The target is a protein containing an ArsR-type helix-turn-helix domain. Its site spans a pair of helices, the loop between them and a neighboring pair of strands. The binder is a 118-residue nanobody.

Target sequence: MREDTKGCTFGVESQYVELAAEVFSLLADATRVRIVLALRDTELPVNALAEIVGKSPTAVSQHLAKLRWGRIVRARQEGNRVFYSLVDEHARTLVTQAVFQAQHAVDDHPAHHADDAHGAVDGSSPATEATTSTAADR

Starting binder sequence: QVQLQESGGGLVQPGGSLRLSCAASGSTDNINFMGWYRQVPGKERELVATISTRGNEYFADSARGRFTISRGNAKNTVYLQMNNLKPEDTAVYYCWSISVGLTIENTWGQGTQVTVSS

The predicted pose of the binder on its target:
């Protein structure tokens, strides 16, 4: 069976497709999105993250464990303290783009004030033309 | 938009003290934490201390027992009192804030140099 996709860096059968889906699964949670946003260009301990995202330290620790297992965050130990940060810019970029996409979806709702489309009801009827030519074929 | 103004850095002998100040201005209603990070050249910026609007404080282990952090009352100002300073405390100290509203936004100050030497 030939690969029909040409010019793509990653084809549909790439082993990285499954790994990419796992990354999206790890980020498909509002609390984990907030954690990634809070960790942009900084490091924070669990209890500060918990206060920022409005969840218990236990819940945030569980989210961080998932993110660390998926190599989205890393932990730095200093004495008795653990500080979390993003491994690299990729998770930050993905989350930021998802937030922008959600913003665009909300901002694209139509405005409902008087529109000139009320005049679009009247005009030459294109159904008359298309119907006669199309129907003649059968 | 939040802006941060730092002051209080300088040169001090080992065992001495300094007090850093940071004042936030602009869109300050949603600030959740303010605090201090420090950076030695060639190393990553590291947390020193932060304080939330609820008064919860978080310290790096290297600062515990020697540094205190506090907030001004009605002003969005944070202070870092640094006592018993050591040469390894020499760094650029950055004020930092995080705002939590419809979005989450980090803001950094310009940095102030702290130098501990004989």
């Amino acid at each position: 069976m030939r690969e029909d996709t040409k010019g793509c860096t990653f084809g549909v059968e790439s082993q990285y497709v499954e790994l990419a889906a796992e990354v999206f699964s790890l980020l498909a949670d509002a609390t984990r999105v907030r954690i990634v946003l809070a960790l942009r260009d900084t490091e924070l301990p669990v209890n500060a993250l918990a206060e920022i995202v409005g969840k218990s330290p236990t819940a945030v620790s569980q989210h961080l464990a998932k993110l660390r297992w998926g190599r989205i965050v890393r932990a730095r130990q200093e004495g008795n303290r653990v500080f979390y940060s993003l491994v690299d810019e990729h998770a930050r970029t993905l989350v930021t783009q998802a937030v922008f996409q959600a913003q665009h979806a909300v901002d694209d709702h139509p405005a409902h004030h008087a529109d000139d489309a009320h005049g679009a009801v009247d005009g030459s009827s294109p159904a008359t033309e298309a119907t006669t030519s199309t129907a003649a074929d059968r | 938009q939040v802006q941060l103004q730092e002051s209080g850095g300088g040169l001090v002998q080992p065992g001495g003290s300094l007090r850093l100040s940071c004042a936030a201005s602009g869109s300050t209603d949603n600030i959740n934490f303010m605090g201090w990070y420090r950076q030695v050249p060639g190393k990553e910026r590291e947390l020193v201390a932060t304080i939330s609007t609820r008064g919860n404080e978080y310290f790096a282990d290297s600062a515990r027992g020697r540094f205190t952090i506090s907030r001004g009352n009605a002003k969005n100002t944070v202070y870092l009192q640094m006592n018993n300073l050591k040469p390894e405390d020499t760094a650029v100290y950055y004020c930092w804030s995080i705002s939590v509203g419809l979005t989450i936004e980090n803001t950094w100050g310009q940095g102030t140099q702290v130098t501990v030497s004989s």

Residues are numbered sequentially along each chain, not by an antibody scheme. All structures and binding changes are computed predictions, and none is confirmed by measurement.

In the starting model, the binder's CDR loops lie mainly against the helices, around target Ala38, Ala48, Glu51 and Ile52, while its framework meets the connecting loop and the strands. Each step is compared with the parent sequence, meaning the best design up to that point.

In step 1, the predicted binding outcome for N106M, relative to the parent sequence, is a large loss. Binder Asn106, in CDR3, hydrogen-bonds to the backbone of target Arg40, and the methionine variant cannot be placed reliably on the target. Methionine is longer and lacks the amide, so it probably cannot satisfy this polar stretch of loop backbone. Asn106 is retained.

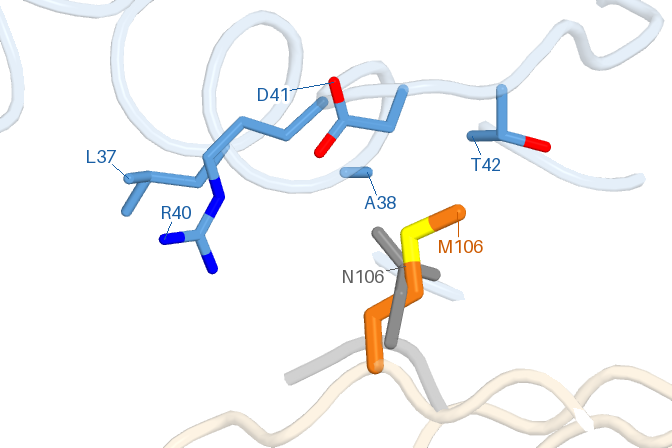
N106M overlaid on the parent pose, with the old side chain in gray, the new one in orange, and target Leu37, Ala38, Arg40, Asp41 and Thr42 in blue. These views use one predicted model apiece and draw its polar contacts as dashes; only those that persist from model to model count as bonds in the text.

With F33Y in place in step 2, the binder is predicted to underperform the parent sequence by a wide margin. Binder Phe33, in CDR1, rests against target Ala48, Glu51 and Ile52. Tyrosine adds only a hydroxyl, yet no dependable complex emerges. The extended ring may be too long for the space against this helix, and the mutation is dropped.

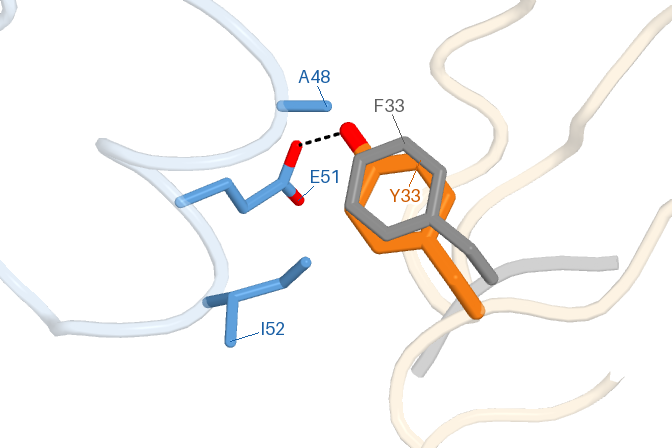
F33Y beside target Ala48, Glu51 and Ile52.

In step 3, predicted affinity for the I98V variant goes down sharply. Binder Ile98, in CDR3, makes nonpolar contact with target Ala38 and Ile52, bridging the helices. The variant's binding mode is uncertain, but valine is one carbon smaller and plausibly leaves a gap in this hydrophobic patch. Ile98 stays.

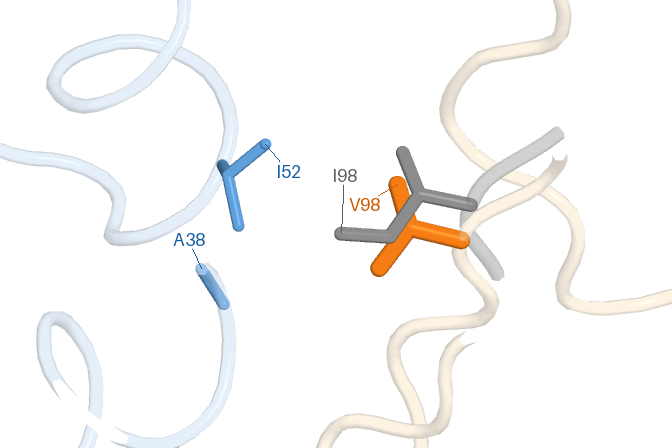
I98V with target Ala38 and Ile52.

In step 4, the computed affinity of the N32H variant comes out about even with the parent sequence. Binder Asn32, in CDR1, only grazes target Glu51 and Ile52, whereas histidine settles against Glu51. The closer contact brings no evident benefit, suggesting that extra packing alone is worth little at this edge of the interface. The mutation is not adopted.

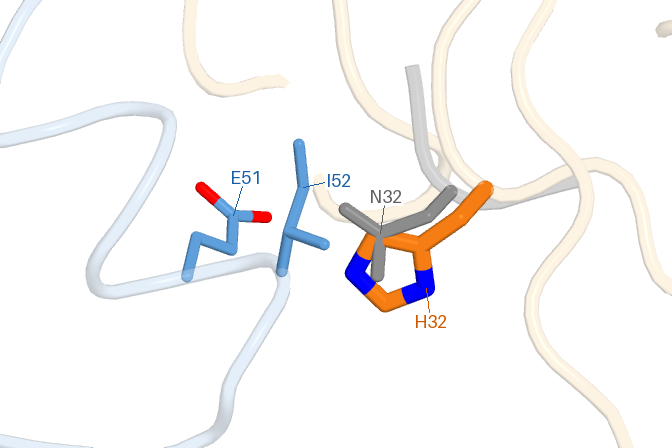
N32H near target Glu51 and Ile52.

Bearing F33N in step 5, the binder is expected to bind with roughly unchanged strength. The ring's packing against target Ala48, Glu51 and Ile52 gives way to marginal contact with the latter two. Binder Asn32 now leans on target Ile52, while binder Ser62 loses a hydrogen bond to target Glu78. An aromatic ring thus appears dispensable at position 33, perhaps because its neighbor compensates. The parent sequence stands.

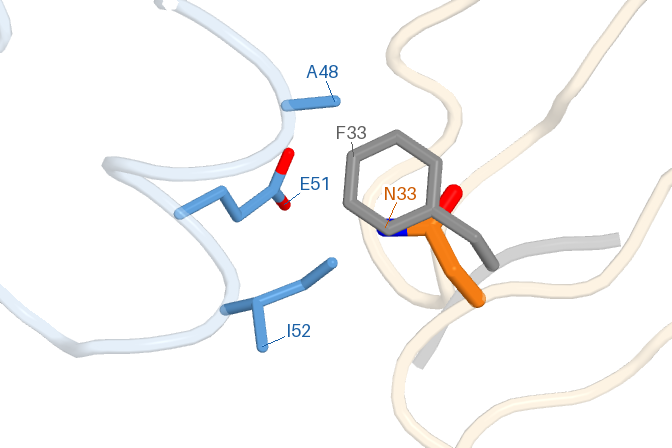
F33N with target Ala48, Glu51 and Ile52.

Under E105Q in step 6, modelled affinity moves downward. Binder residue 105, in CDR3, makes only glancing contact with target Arg40 as either glutamate or glutamine, and the distant hydrogen bond from binder Ser62 to target Glu78 disappears. Removing a negative charge near an arginine may weaken an attraction that needs no close packing. Glu105 is kept.

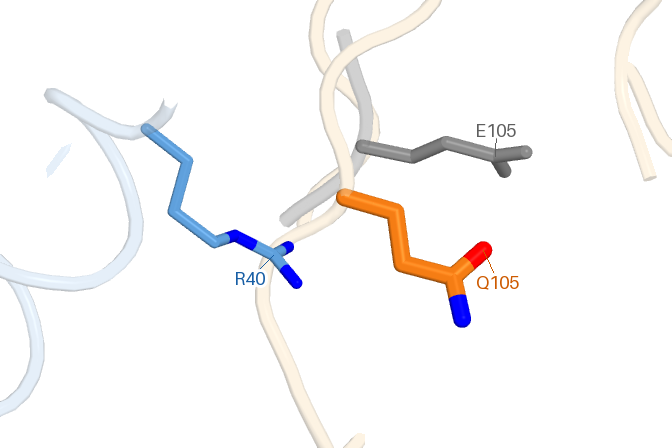
E105Q near target Arg40.

In step 7, the predicted outcome for I104V is a large loss against the parent sequence. Binder Ile104, in CDR3, nestles against target Arg34, Leu37 and Ala38, and its backbone hydrogen-bonds to target Arg40. The valine variant has no well-defined bound position. Valine preserves the branching but shortens the reach, so a close fit to this helix probably matters. The mutation is discarded.

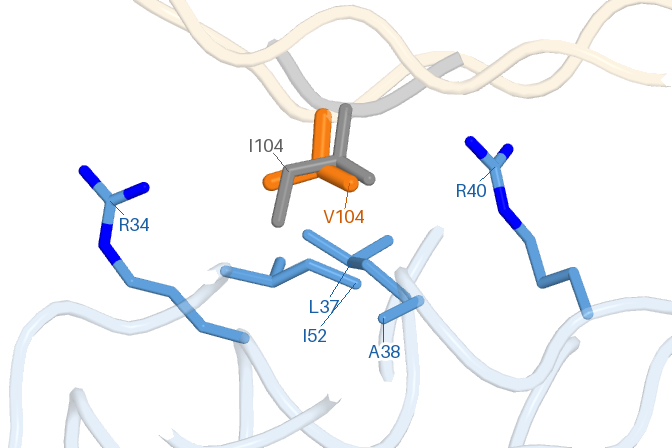
I104V among target Arg34, Leu37, Ala38, Arg40 and Ile52.

With Y58R in step 8, the binder is predicted to fall far short of the parent sequence. Binder Tyr58, in CDR2, lies across target Pro45, Asn47 and Ala48, and the arginine variant yields no trustworthy complex. Arginine gives up the broad aromatic face and may also bring positive charge too near target Arg81. Tyr58 remains.

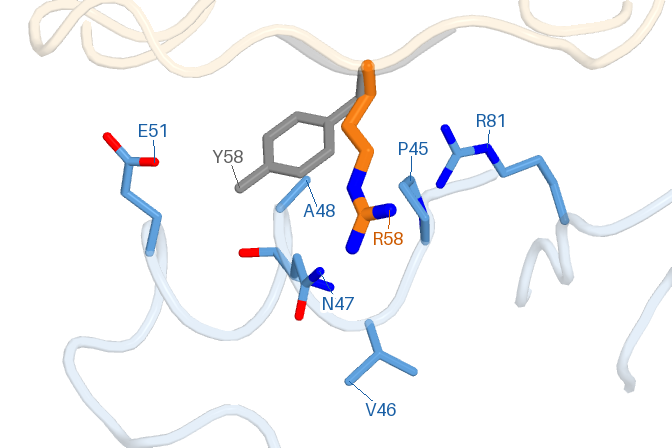
Y58R overlaid on the parent pose, with target Pro45, Val46, Asn47, Ala48, Glu51 and Arg81.

In step 9, predicted affinity for the S52D variant drops steeply. Binder Ser52, in CDR2, hydrogen-bonds to target Glu51. The variant's placement is unresolved, but the chemistry suggests a cause: aspartate replaces a hydrogen-bond donor with a negative charge facing another carboxylate. Ser52 is retained.

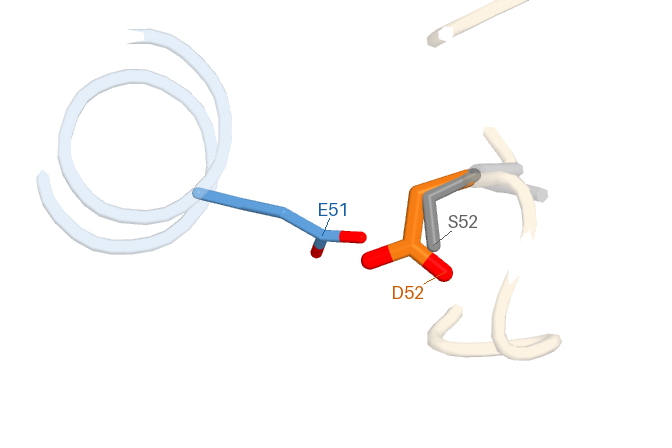
S52D overlaid on the parent pose beside target Glu51.

In step 10, the computed affinity of the I104F variant comes out far behind the parent sequence. No reliable arrangement replaces the isoleucine's contacts with target Arg34, Leu37, Ala38 and Arg40. Both smaller valine and larger phenylalanine fare poorly, which suggests that this surface selects for shape as well as hydrophobicity. Ile104 stays.

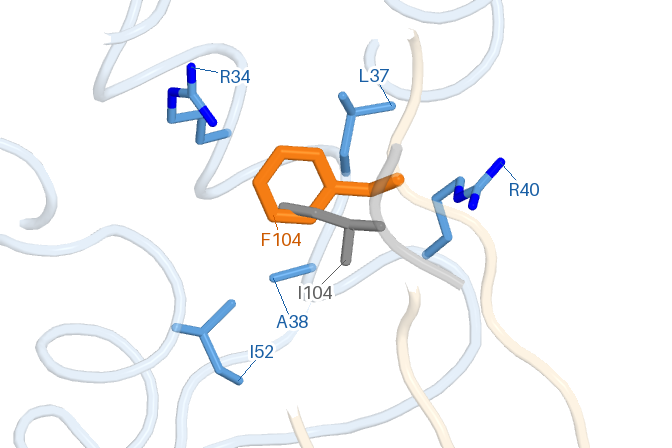
I104F among target Arg34, Leu37, Ala38, Arg40 and Ile52.

Bearing N32K in step 11, the binder is predicted to bind more strongly. Where asparagine brushes target Glu51 and Ile52, lysine brushes only Glu51, so direct contacts do not explain the gain. Attraction between lysine and the glutamate is a plausible cause, consistent with the even result for the mostly uncharged histidine. The N32K variant becomes the parent sequence.

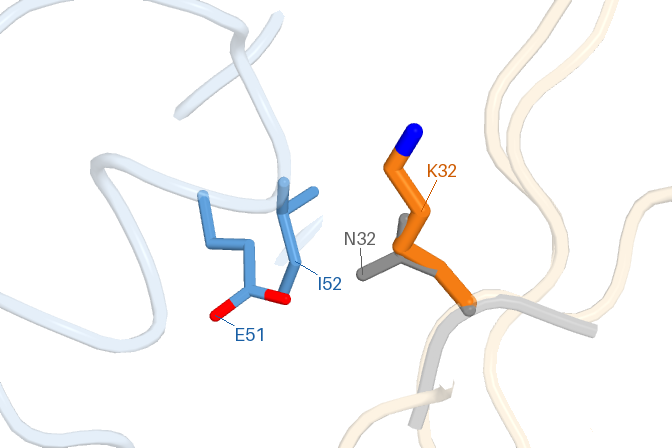
N32K near target Glu51 and Ile52.

Under F59L in step 12, modelled affinity moves sharply downward. Binder Phe59, in CDR2, has only slight contact with target Arg81 and Phe83. Leucine at this position forms a backbone hydrogen bond to Arg81, but binder Ile104 loses its packing against target Ala38. The local contacts do not account for so large a loss; the ring may help set the binder's shape or orientation. Phe59 is kept.

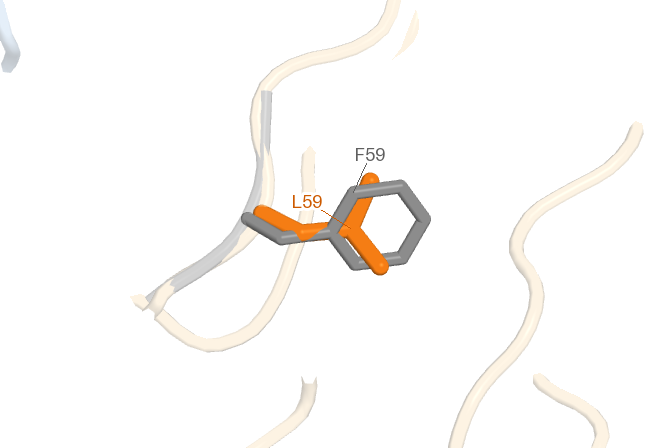
F59L with the parent binder overlaid on the variant's pose and no target residue near enough to draw.

In step 13, the predicted binding outcome for N56L is a heavy loss relative to the parent sequence. Binder Asn56, in CDR2, hydrogen-bonds to target Glu51, and the leucine variant cannot be positioned with confidence. Leucine is similar in size but offers no donor to the carboxylate. Together with S52D, this suggests that Glu51 needs hydrogen-bond donors on this side. The mutation is dropped.

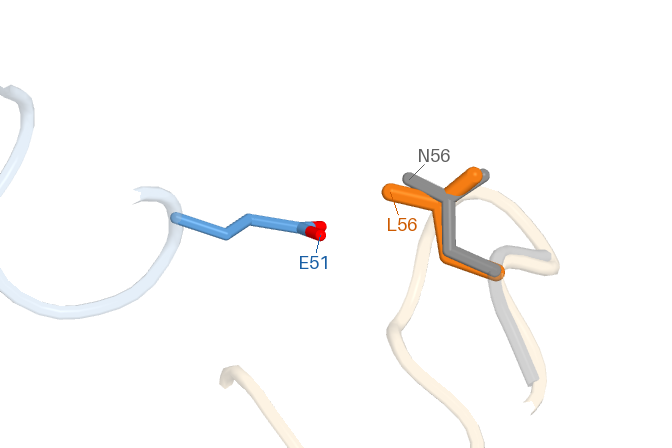
N56L overlaid on the parent pose beside target Glu51.

With F33M in place in step 14, the binder is predicted to outperform the parent sequence. Methionine keeps the ring's contacts with target Ala48, Glu51 and Ile52. Binder Asn56 now also presses against Glu51, and binder Tyr58 gains a hydrogen bond to it while leaving target Pro45. Given the loss with tyrosine and the even result with asparagine, a flexible nonpolar chain may preserve packing while giving its neighbors room around Glu51. F33M joins the parent sequence.

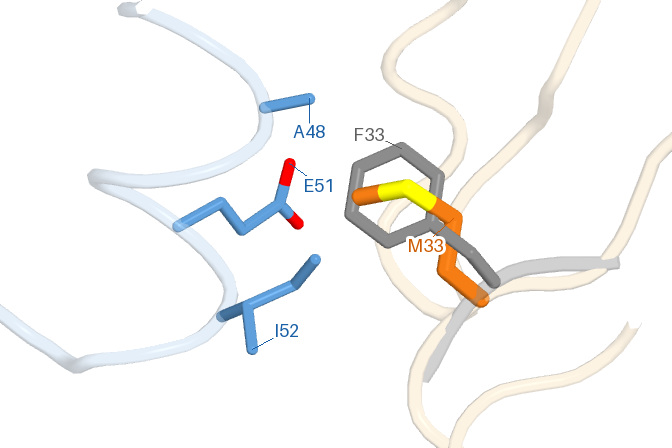
F33M beside target Ala48, Glu51 and Ile52.

In step 15, predicted affinity for the W96V variant goes down markedly. Binder Trp96, in CDR3, covers target Leu44, whereas valine makes no consistent target contact. Elsewhere, binder Arg64, Ile104 and Asn106 gain contacts with target Arg81, Ile52 and Asp41, respectively. However, binder Tyr37 loses its hydrogen bond to target Thr42, binder Glu46 its salt bridge with target Arg76, and binder Ile98 its packing against target Ala38. The bulky indole probably helps seat the wider interface. Trp96 is retained.

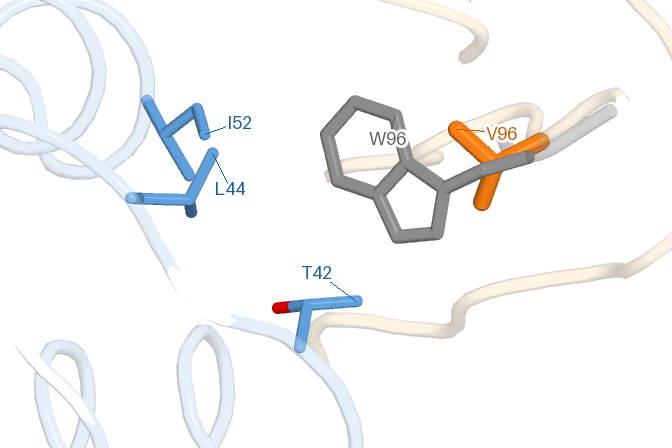
W96V with target Thr42, Leu44 and Ile52.

The best design overall is N32K + F33M. It is predicted to bind far better than the starting design, and its interface is modelled with confidence.

Final binder sequence: QVQLQESGGGLVQPGGSLRLSCAASGSTDNIKMMGWYRQVPGKERELVATISTRGNEYFADSARGRFTISRGNAKNTVYLQMNNLKPEDTAVYYCWSISVGLTIENTWGQGTQVTVSS

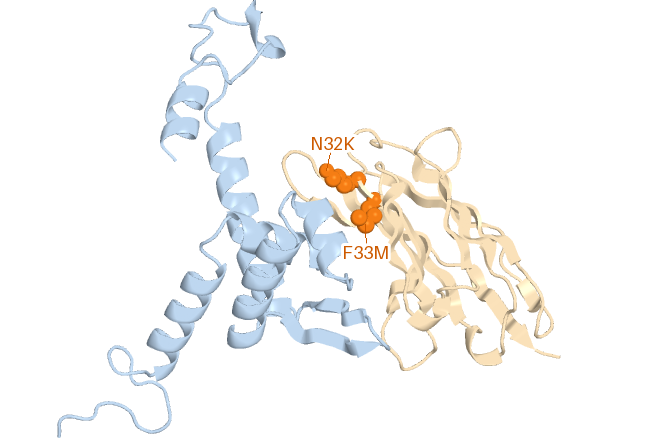
The final complex, with the target in pale blue, the binder in pale orange and the N32K + F33M side chains as orange spheres.

Against this target, the predictions favor closely fitted nonpolar side chains on the helices and adjoining loop: binder Ile98 at target Ala38 and Ile52, binder Ile104 at target Arg34, Leu37 and Ala38, and binder Trp96 at target Leu44. Around target Glu51, they favor the binder's hydrogen-bond donors Ser52, Asn56 and Tyr58, with positively charged Lys32 and flexible Met33 alongside. Near target Arg40, they favor binder Glu105, which forms a salt bridge with it in the final model, and binder Asn106 as a partner for the nearby backbone. The binder's framework contacts, including Tyr37 at the loop and Glu44 and Glu46 at target Arg74 and Arg76, persist but are untested by mutation.

The predictions disfavor shrinking Trp96 or Ile98, resizing Ile104, placing tyrosine at position 33 or arginine at position 58, and neutralizing Glu105. They also argue against an acid facing target Glu51, nonpolar replacements for the binder's hydrogen-bonding asparagines, and leucine in place of Phe59, however lightly that ring meets the target.